Redesigning an antibody Fv against a bacterial solute-binding protein

The target is a solute-binding protein family 5 domain-containing protein from Bacteria, and the sequence shown may be one domain of it.

Target: MINSHFQAVEKTINDDPLVITFDLERIYTSQIRAYIKGKINFADGTSLALFQHVQIAENGLDITDYRYHYMNADGQMIFRYDNAPHHREIETFPHHKHLQTGLQCAIMPTVKDILREIDLIIMEALI

Starting antibody, heavy and light variable domains: VH: EVQLQQSGAELVKPGASVKLSCTASGFTSTRSNFHWVKQRPEQGLEWIGRIYLADGDTRYDPKFQGKATITADTSSNSAYLQVSSLTSEDTAVYYCARPDNNQDRFPYWGQGTSVTVSS VL: DIQMTQTTSSLSASLGDRVTISCRASQDIDYDLNWYQQKPDGTVKLLIYYTVFLGSGVPSRFSGSGSGTDYSLTISNLEQEDVATYFCQQGYEFPLTFGGGTKLEIK

A model of the two together, with the target as the first chain:
Amino acid sequence: MINSHFQAVEKTINDDPLVITFDLERIYTSQIRAYIKGKINFADGTSLALFQHVQIAENGLDITDYRYHYMNADGQMIFRYDNAPHHREIETFPHHKHLQTGLQCAIMPTVKDILREIDLIIMEALI
Amino acid sequence: EVQLQQSGAELVKPGASVKLSCTASGFTSTRSNFHWVKQRPEQGLEWIGRIYLADGDTRYDPKFQGKATITADTSSNSAYLQVSSLTSEDTAVYYCARPDNNQDRFPYWGQGTSVTVSS
Amino acid sequence: DIQMTQTTSSLSASLGDRVTISCRASQDIDYDLNWYQQKPDGTVKLLIYYTVFLGSGVPSRFSGSGSGTDYSLTISNLEQEDVATYFCQQGYEFPLTFGGGTKLEIK
């Protein structure tokens, strides 16, 4: 269950036409808990720092913690999605999105959703 | 440095089979593929198929299904193309090519292997 | 299957010229269009990937554009080393397919 989930995350990244390189590490903290983390580099010099913690639960696999931090070549944030419990005022708590312009409500994205958003940003800047 | 080295030229008779090889150096991941591409004299490039190294999954252009067989040996960083029941239409240069990831573009090409089918 | 059409099979131009090679897909390929250069000795090189990105070591006088079904490769300031055949290729779906090629000569 955990292995097949992380294999699907890695396949999604490996299939993306704008990903140039990536390095991901799986860490199993117990038989029922693990995380995947690493950095993905894109064709335009931007990068994504990815972290996802999962746990086996009664109804399947829960993504308990995540951080998807997208940045330019200089390391400046373009956006970040996370569920850190620091923004109790927002309607989507604990899920939220950071922009240079501020905080937004956001539902939890999939890794595929994140890559689609990044691909659109890259292509829109070039065409 | 990434390199793809292909086996030498082949002169073969109709009805026979040939097995071509491609050996990669400078690759360290099984997250990529070996692809094979055919080019007949004075014609364009035709994609034959590919093998995904992580699981051995193969895909072929339907035109080559049953005609071509792609295999790999990850321990030697090599892939193979077998072309069976050779006819004059199989006379071509055969290239191996590889992406960086599981992408469908080819930054890396072998030098090509010439196959001549003659009676 | 997606058919890739390069209507110009050969092209003749002068040193320093700007040339454009066209490629049309039989359906929308969502920018997943690559360009290759094949030298007369048979050496193949990736020039452009995903419509606009330069391959490794490719000079900036090469550029790509397009969307949907219509794509182009532009070579600015043509040089003698650019004598080659140019192929487009879609990566959008299997089977992967190439255009018929455009042979470029210097007159």

Residues are numbered sequentially along each chain. Nothing here was made or tested in a lab: the structures are computed, and every effect on binding is a prediction.

1. Problem: what's heavy-chain N101K/N102G with light-chain Y31W/F53E likely to do to binding? Solution: Likely diminish it, by a large predicted margin, so the starting design stays the best so far. Heavy-chain N101 and N102, in CDR-H3, hydrogen-bond around target N14, D15, V19 and I20. Light-chain Y31 packs on target M123 and I127, and F53 sits among L18, A43, I122, M123 and L126. The model finds no trustworthy placement for the variant, so its new contacts can't be read. One plausible factor is F53E, which puts a charge where the target offers mostly greasy side chains, but four replacements came together.

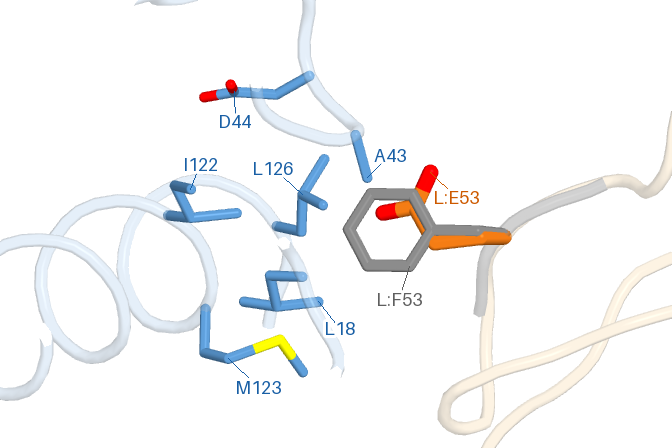
Light-chain F53E near target L18, A43, D44, I122, M123 and L126, with the old side chain gray, the new one orange and the target's residues blue. Dashes in these pictures mark polar contacts in a single prediction; the description keeps to bonds found in a majority of the models.

2. Problem: does heavy-chain N102H/Q103N, a neighboring pair in CDR-H3, do anything to binding at all? Solution: Yes, it's predicted to weaken it, and the pair is dropped. H102 still reaches target N14 and D15 but loses a backbone-to-backbone hydrogen bond with N14. Q103 had hydrogen-bonded to the backbone of target D16 and V19 and packed on P17; N103 does neither, though its own backbone now bonds to N14. Asparagine's shorter side chain probably can't reach as far as glutamine's. Nearby, heavy-chain N101 loses its bond to I20, and light-chain F53 its packing on I122.

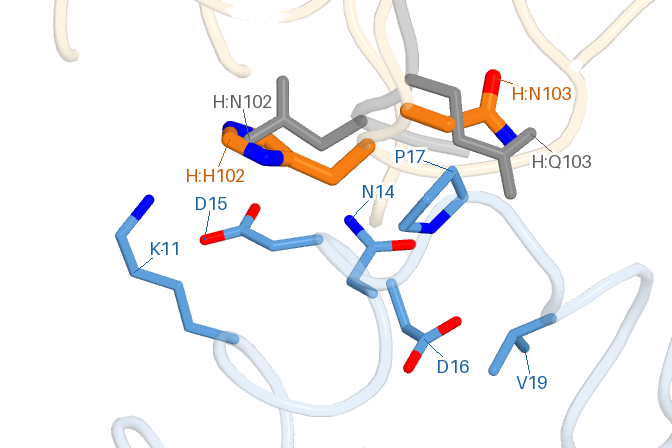
Heavy-chain N102H/Q103N near target K11, N14, D15, D16, P17 and V19.

3. Problem: should I prioritize light-chain D32Y, a CDR-L1 replacement, when choosing which binders to make? Solution: Yes, prioritize it; predicted binding rises, and this becomes the best design so far. D32 makes no steady contact with the target, while Y32 packs on target P17. Since this is a single replacement, the gain belongs to it. The likely reason is that a charged side chain with nothing to pair with gives way to an aromatic ring, which suits a proline surface.

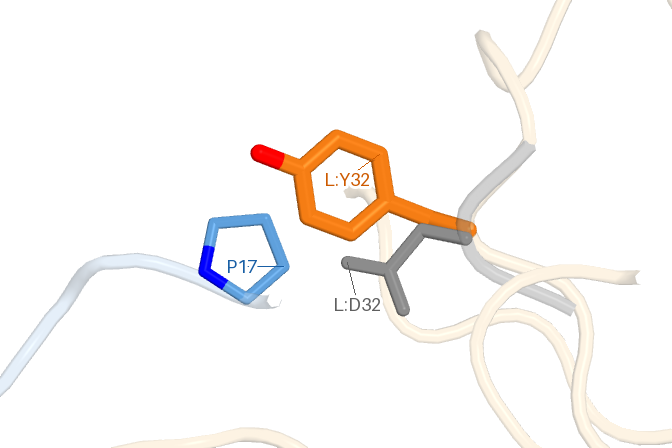
Light-chain D32Y beside target P17.

4. Problem: which direction does binding move with heavy-chain Y52S/N101S and light-chain Y50I/F53L? Solution: Downward, and far, in the predictions; the D32Y design remains the best so far. Before the change, heavy-chain Y52 in CDR-H2 hydrogen-bonds to target N14, and N101 bonds to the backbone of V19 and I20. Light-chain Y50 and F53, both in CDR-L2, pack across P17, L18, A43 and the helix residues I122, M123 and L126. The new complex has no reliable modelled pose. Losing two aromatic rings from CDR-L2 may leave less surface to pack there, though the set can't show which replacement matters most.

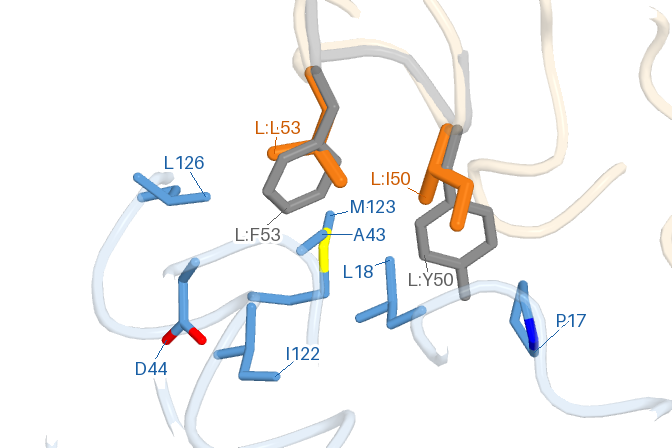
Light-chain Y50I/F53L near target P17, L18, A43, D44, I122, M123 and L126.

5. Problem: what's heavy-chain D100L/R105W, toward the two ends of CDR-H3, likely to do to binding? Solution: Likely enhance it, and the pair is carried forward into a new best design. D100 has no steady target contact, but L100 packs on target I20. R105 hydrogen-bonds to the backbone of P17; W105 keeps that bond and also packs on I20. Both changes swap a charged side chain for a large nonpolar one beside a greasy isoleucine, which probably helps. The two were tried together, so the credit is shared.

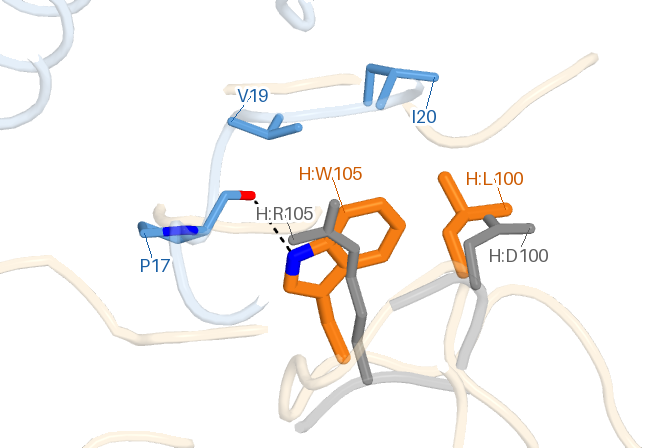
Heavy-chain D100L/R105W near target P17, V19 and I20.

6. Problem: does heavy-chain L100Y/N102H with light-chain Y31F/Y50F do anything to binding at all? Solution: Yes, it's predicted to weaken it severely, and the best design so far is unchanged. At stake are L100's packing on target I20, N102's hydrogen bonds to N14 and D15, light-chain Y31's packing on M123, and Y50's packing on P17, L18 and M123. The model can't place the variant with confidence. These are fairly modest swaps, and the contacts alone don't explain so large a drop or say which one causes it.

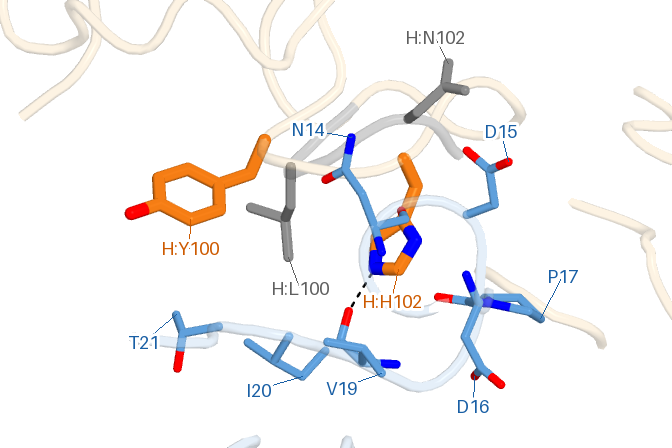
Heavy-chain L100Y/N102H near target N14, D15, D16, P17, V19, I20 and T21.

7. Problem: should I prioritize heavy-chain N33S/Y52D/D104N with light-chain D30E when choosing which binders to make? Solution: Yes, prioritize it; predicted binding rises, and all four replacements are carried forward. The clearest change is in CDR-H2, where Y52's hydrogen bond to target N14 gives way to a salt bridge between D52 and target K11. That pairing of opposite charges may drive the gain, but no variant isolates it. Positions 33 and 104 have no steady contact before or after, and light-chain E30 loses D30's salt bridge with target R116. Elsewhere the trade is mixed: Q103 regains packing on P17, while heavy-chain R31 and W105 each give up some contact.

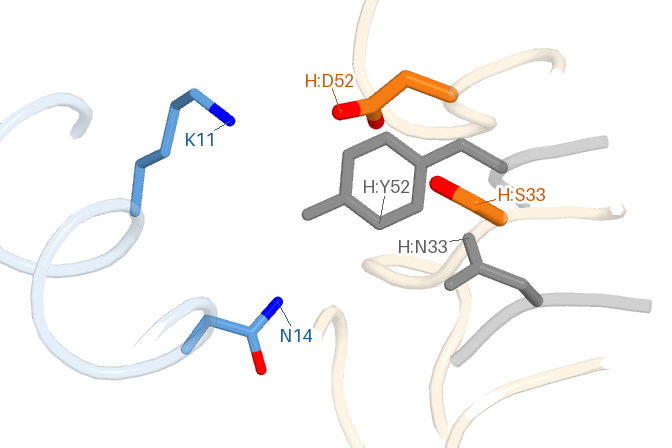
Heavy-chain N33S/Y52D near target K11 and N14.

8. Problem: which direction does binding move with heavy-chain N101G, a single replacement in CDR-H3? Solution: Downward, according to the predictions, so N101 stays. Its side chain packs on target N14 and hydrogen-bonds to the backbone of V19 and I20. G101 keeps only a slight touch on N14. Glycine has no side chain to make those bonds, which is the likely reason for the loss. Here the effect can be pinned on one position.

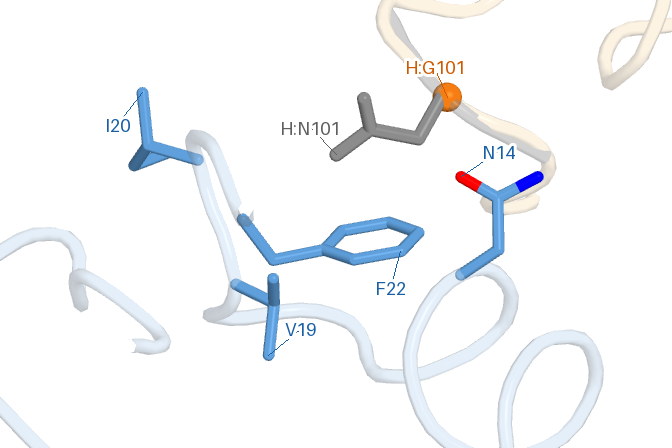
Heavy-chain N101G near target N14, V19, I20 and F22.

9. Problem: what's heavy-chain Q103V/W105Y likely to do to binding? Solution: Likely diminish it, with a large predicted loss, and neither replacement is kept. Y105 looks fine by itself: it keeps the hydrogen bond to the backbone of target P17 and packs on that proline too. Q103 is where contact disappears. Its bonds to the backbone of D16 and V19 are gone, and V103 only grazes the residues from N14 to P17. Valine's nonpolar side chain can't hydrogen-bond, which probably contributes. Next door, N102 also loses its packing on N14 and its bond to D15.

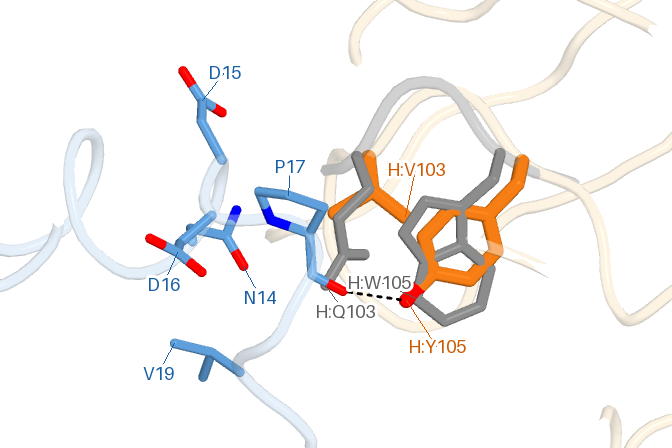
Heavy-chain Q103V/W105Y near target N14, D15, D16, P17 and V19.

10. Problem: does light-chain F53L, tried alone in CDR-L2, do anything to binding at all? Solution: Yes, it's predicted to weaken it, so F53 stays. L53 still packs on target L18, A43 and L126 but loses I122. Light-chain V52 picks up packing on L126, while Y49 lets go of A43. Leucine is just as greasy as this patch seems to like, so the likely shortfall is size and the missing aromatic ring.

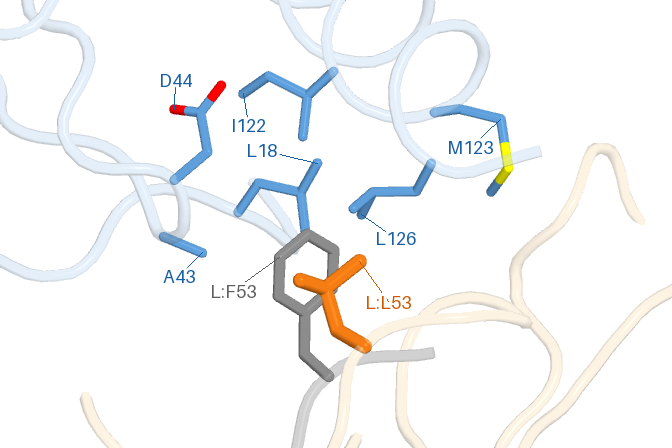
Light-chain F53L near target L18, A43, D44, I122, M123 and L126.

11. Problem: should I prioritize heavy-chain R31K/D52Y/Q103R/W105H when choosing which binders to make? Solution: No, deprioritize it; predicted binding falls, and the best design so far holds. K31 keeps both the salt bridge to target E10 and the backbone hydrogen bond to N14. Y52 swaps the salt bridge with K11 for packing on K11 and a bond to N14. R103 still bonds to the target's backbone, now at P17 and V19. H105 packs on P17 but loses W105's bond to its backbone. Light-chain Y31 and Y49 shift as well. Losing the charge pair at K11 may hurt, but the four effects can't be separated.

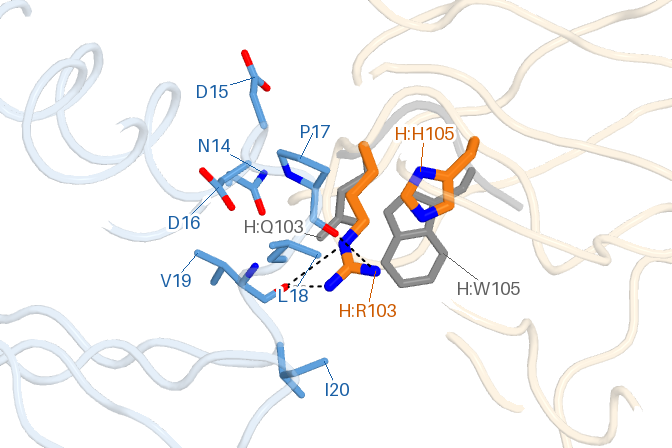
Heavy-chain Q103R/W105H near target N14, D15, D16, P17, L18, V19 and I20.

12. Problem: which direction does binding move with heavy-chain N102M and light-chain Y50R/T51P/F53D? Solution: Downward, by a wide predicted margin, and nothing is carried forward. N102 had bonded to target N14 and D15, Y50 had packed on P17, L18 and M123, and F53 had packed on L18, A43, I122 and L126. T51 had little contact to lose. No dependable pose comes out of the model. Replacing two aromatic rings with charged side chains on a mostly greasy surface is a likely part of the problem, though not an isolated one.

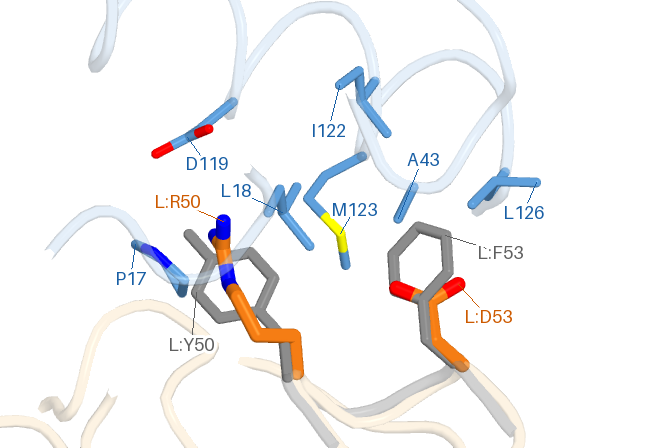
Light-chain Y50R/F53D near target P17, L18, A43, D119, I122, M123 and L126.

13. Problem: what's heavy-chain L100D/Q103N likely to do to binding? Solution: Likely diminish it, and the predicted drop is large, so L100 and Q103 both stay. This puts back the starting residue at position 100, giving up L100's packing on target I20. It also replaces Q103, which bonds to the backbone of D16 and V19 and packs on P17. The variant has no pose worth reading in detail. A charged aspartate is a poor match for isoleucine, which may be part of the story, but the pair was tried only together.

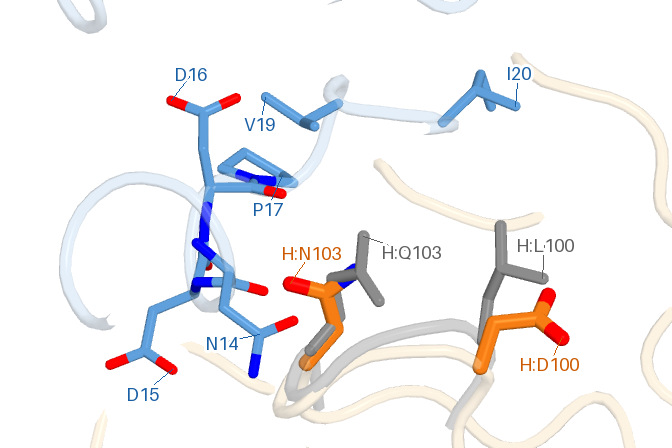
Heavy-chain L100D/Q103N near target N14, D15, D16, P17, V19 and I20.

14. Problem: does light-chain Y49K, a framework replacement beside CDR-L2, do anything to binding at all? Solution: Yes, it's predicted to weaken it, and Y49 is retained. Y49 packs on target A43, whereas K49 manages only a faint contact with I20. Lysine's charged end probably suits this nonpolar spot less well than tyrosine's ring. As a single replacement, it ties the loss to this position.

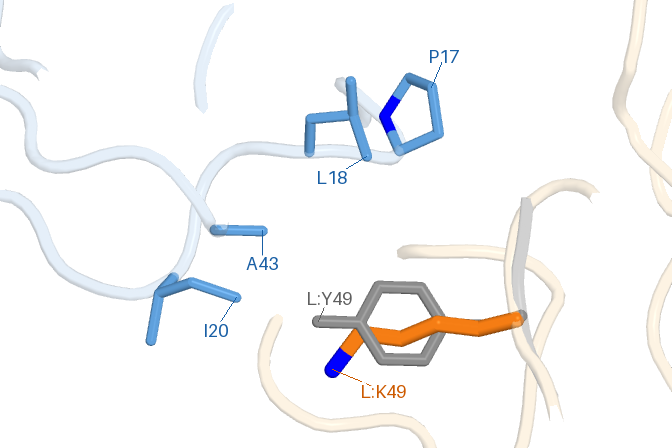
Light-chain Y49K near target P17, L18, I20 and A43.

15. Problem: should I prioritize heavy-chain N101A with light-chain Y49M when choosing which binders to make? Solution: No, deprioritize it; predicted binding falls a long way, and the best design so far stands. N101's hydrogen bonds to the backbone of target V19 and I20 are at risk, as is Y49's packing on A43. The model offers no firm pose to compare. Alanine's small nonpolar side chain can't make N101's bonds, a likely contributor, but the share due to Y49M is unknown.

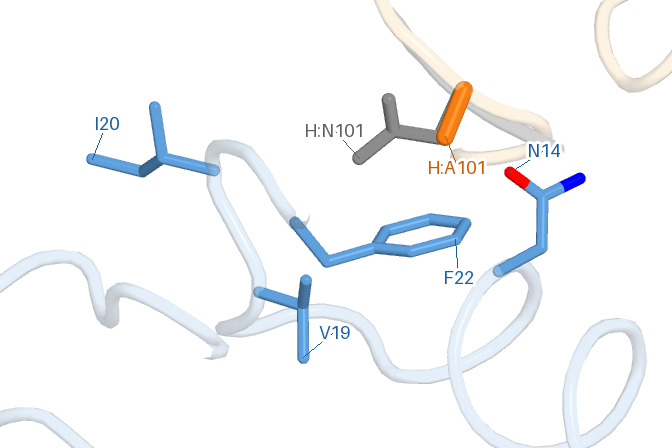
Heavy-chain N101A near target N14, V19, I20 and F22.

The best design overall is the one reached with N33S/Y52D/D104N and D30E, built on D32Y and D100L/R105W. It is predicted to bind far better than the starting antibody.

Final antibody, heavy and light variable domains: VH: EVQLQQSGAELVKPGASVKLSCTASGFTSTRSSFHWVKQRPEQGLEWIGRIDLADGDTRYDPKFQGKATITADTSSNSAYLQVSSLTSEDTAVYYCARPLNNQNWFPYWGQGTSVTVSS VL: DIQMTQTTSSLSASLGDRVTISCRASQDIEYYLNWYQQKPDGTVKLLIYYTVFLGSGVPSRFSGSGSGTDYSLTISNLEQEDVATYFCQQGYEFPLTFGGGTKLEIK

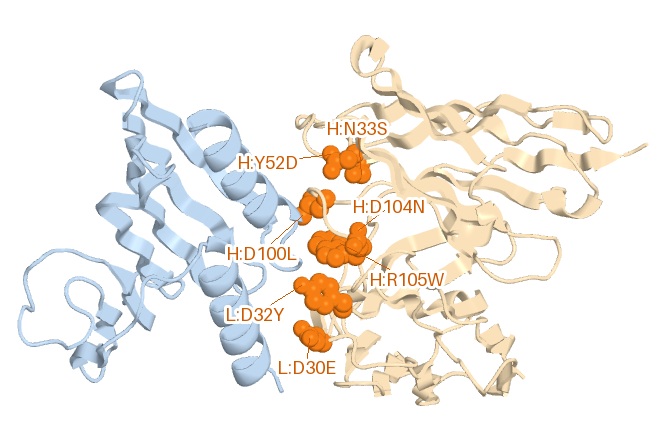
The whole final complex, with the target pale blue, the binder pale orange, and the side chains that differ from the start shown as orange spheres.

So what does this target want from a binder? The predictions favor a polar heavy-chain CDR-H3 center flanked by nonpolar side chains. N101 has the clearest case, because glycine alone weakens predicted binding; lysine, serine and alanine appear only in losing sets. N102 and Q103 also look worth keeping for their hydrogen bonds around N14 to V19, though every replacement there was tested in company. L100 and W105 improved the design as a pair, offering greasy surface near I20 and a bond to P17's backbone.

On the light chain, the predictions favor aromatic rings. F53 fills the patch formed by L18, A43, I122 and L126, and even leucine falls short. Y49 beats lysine beside A43, and Y32 gains by packing on P17. Y50 and Y31 probably belong on the list too, with less certainty. Avoid charged side chains at 49, and probably at 50 and 53.

Charge does seem useful at the helix edge, where heavy-chain R31 faces E10 and D52 faces K11. D52 arrived with other replacements, so its own value is unproven, and whether lysine could stand in for R31 remains open.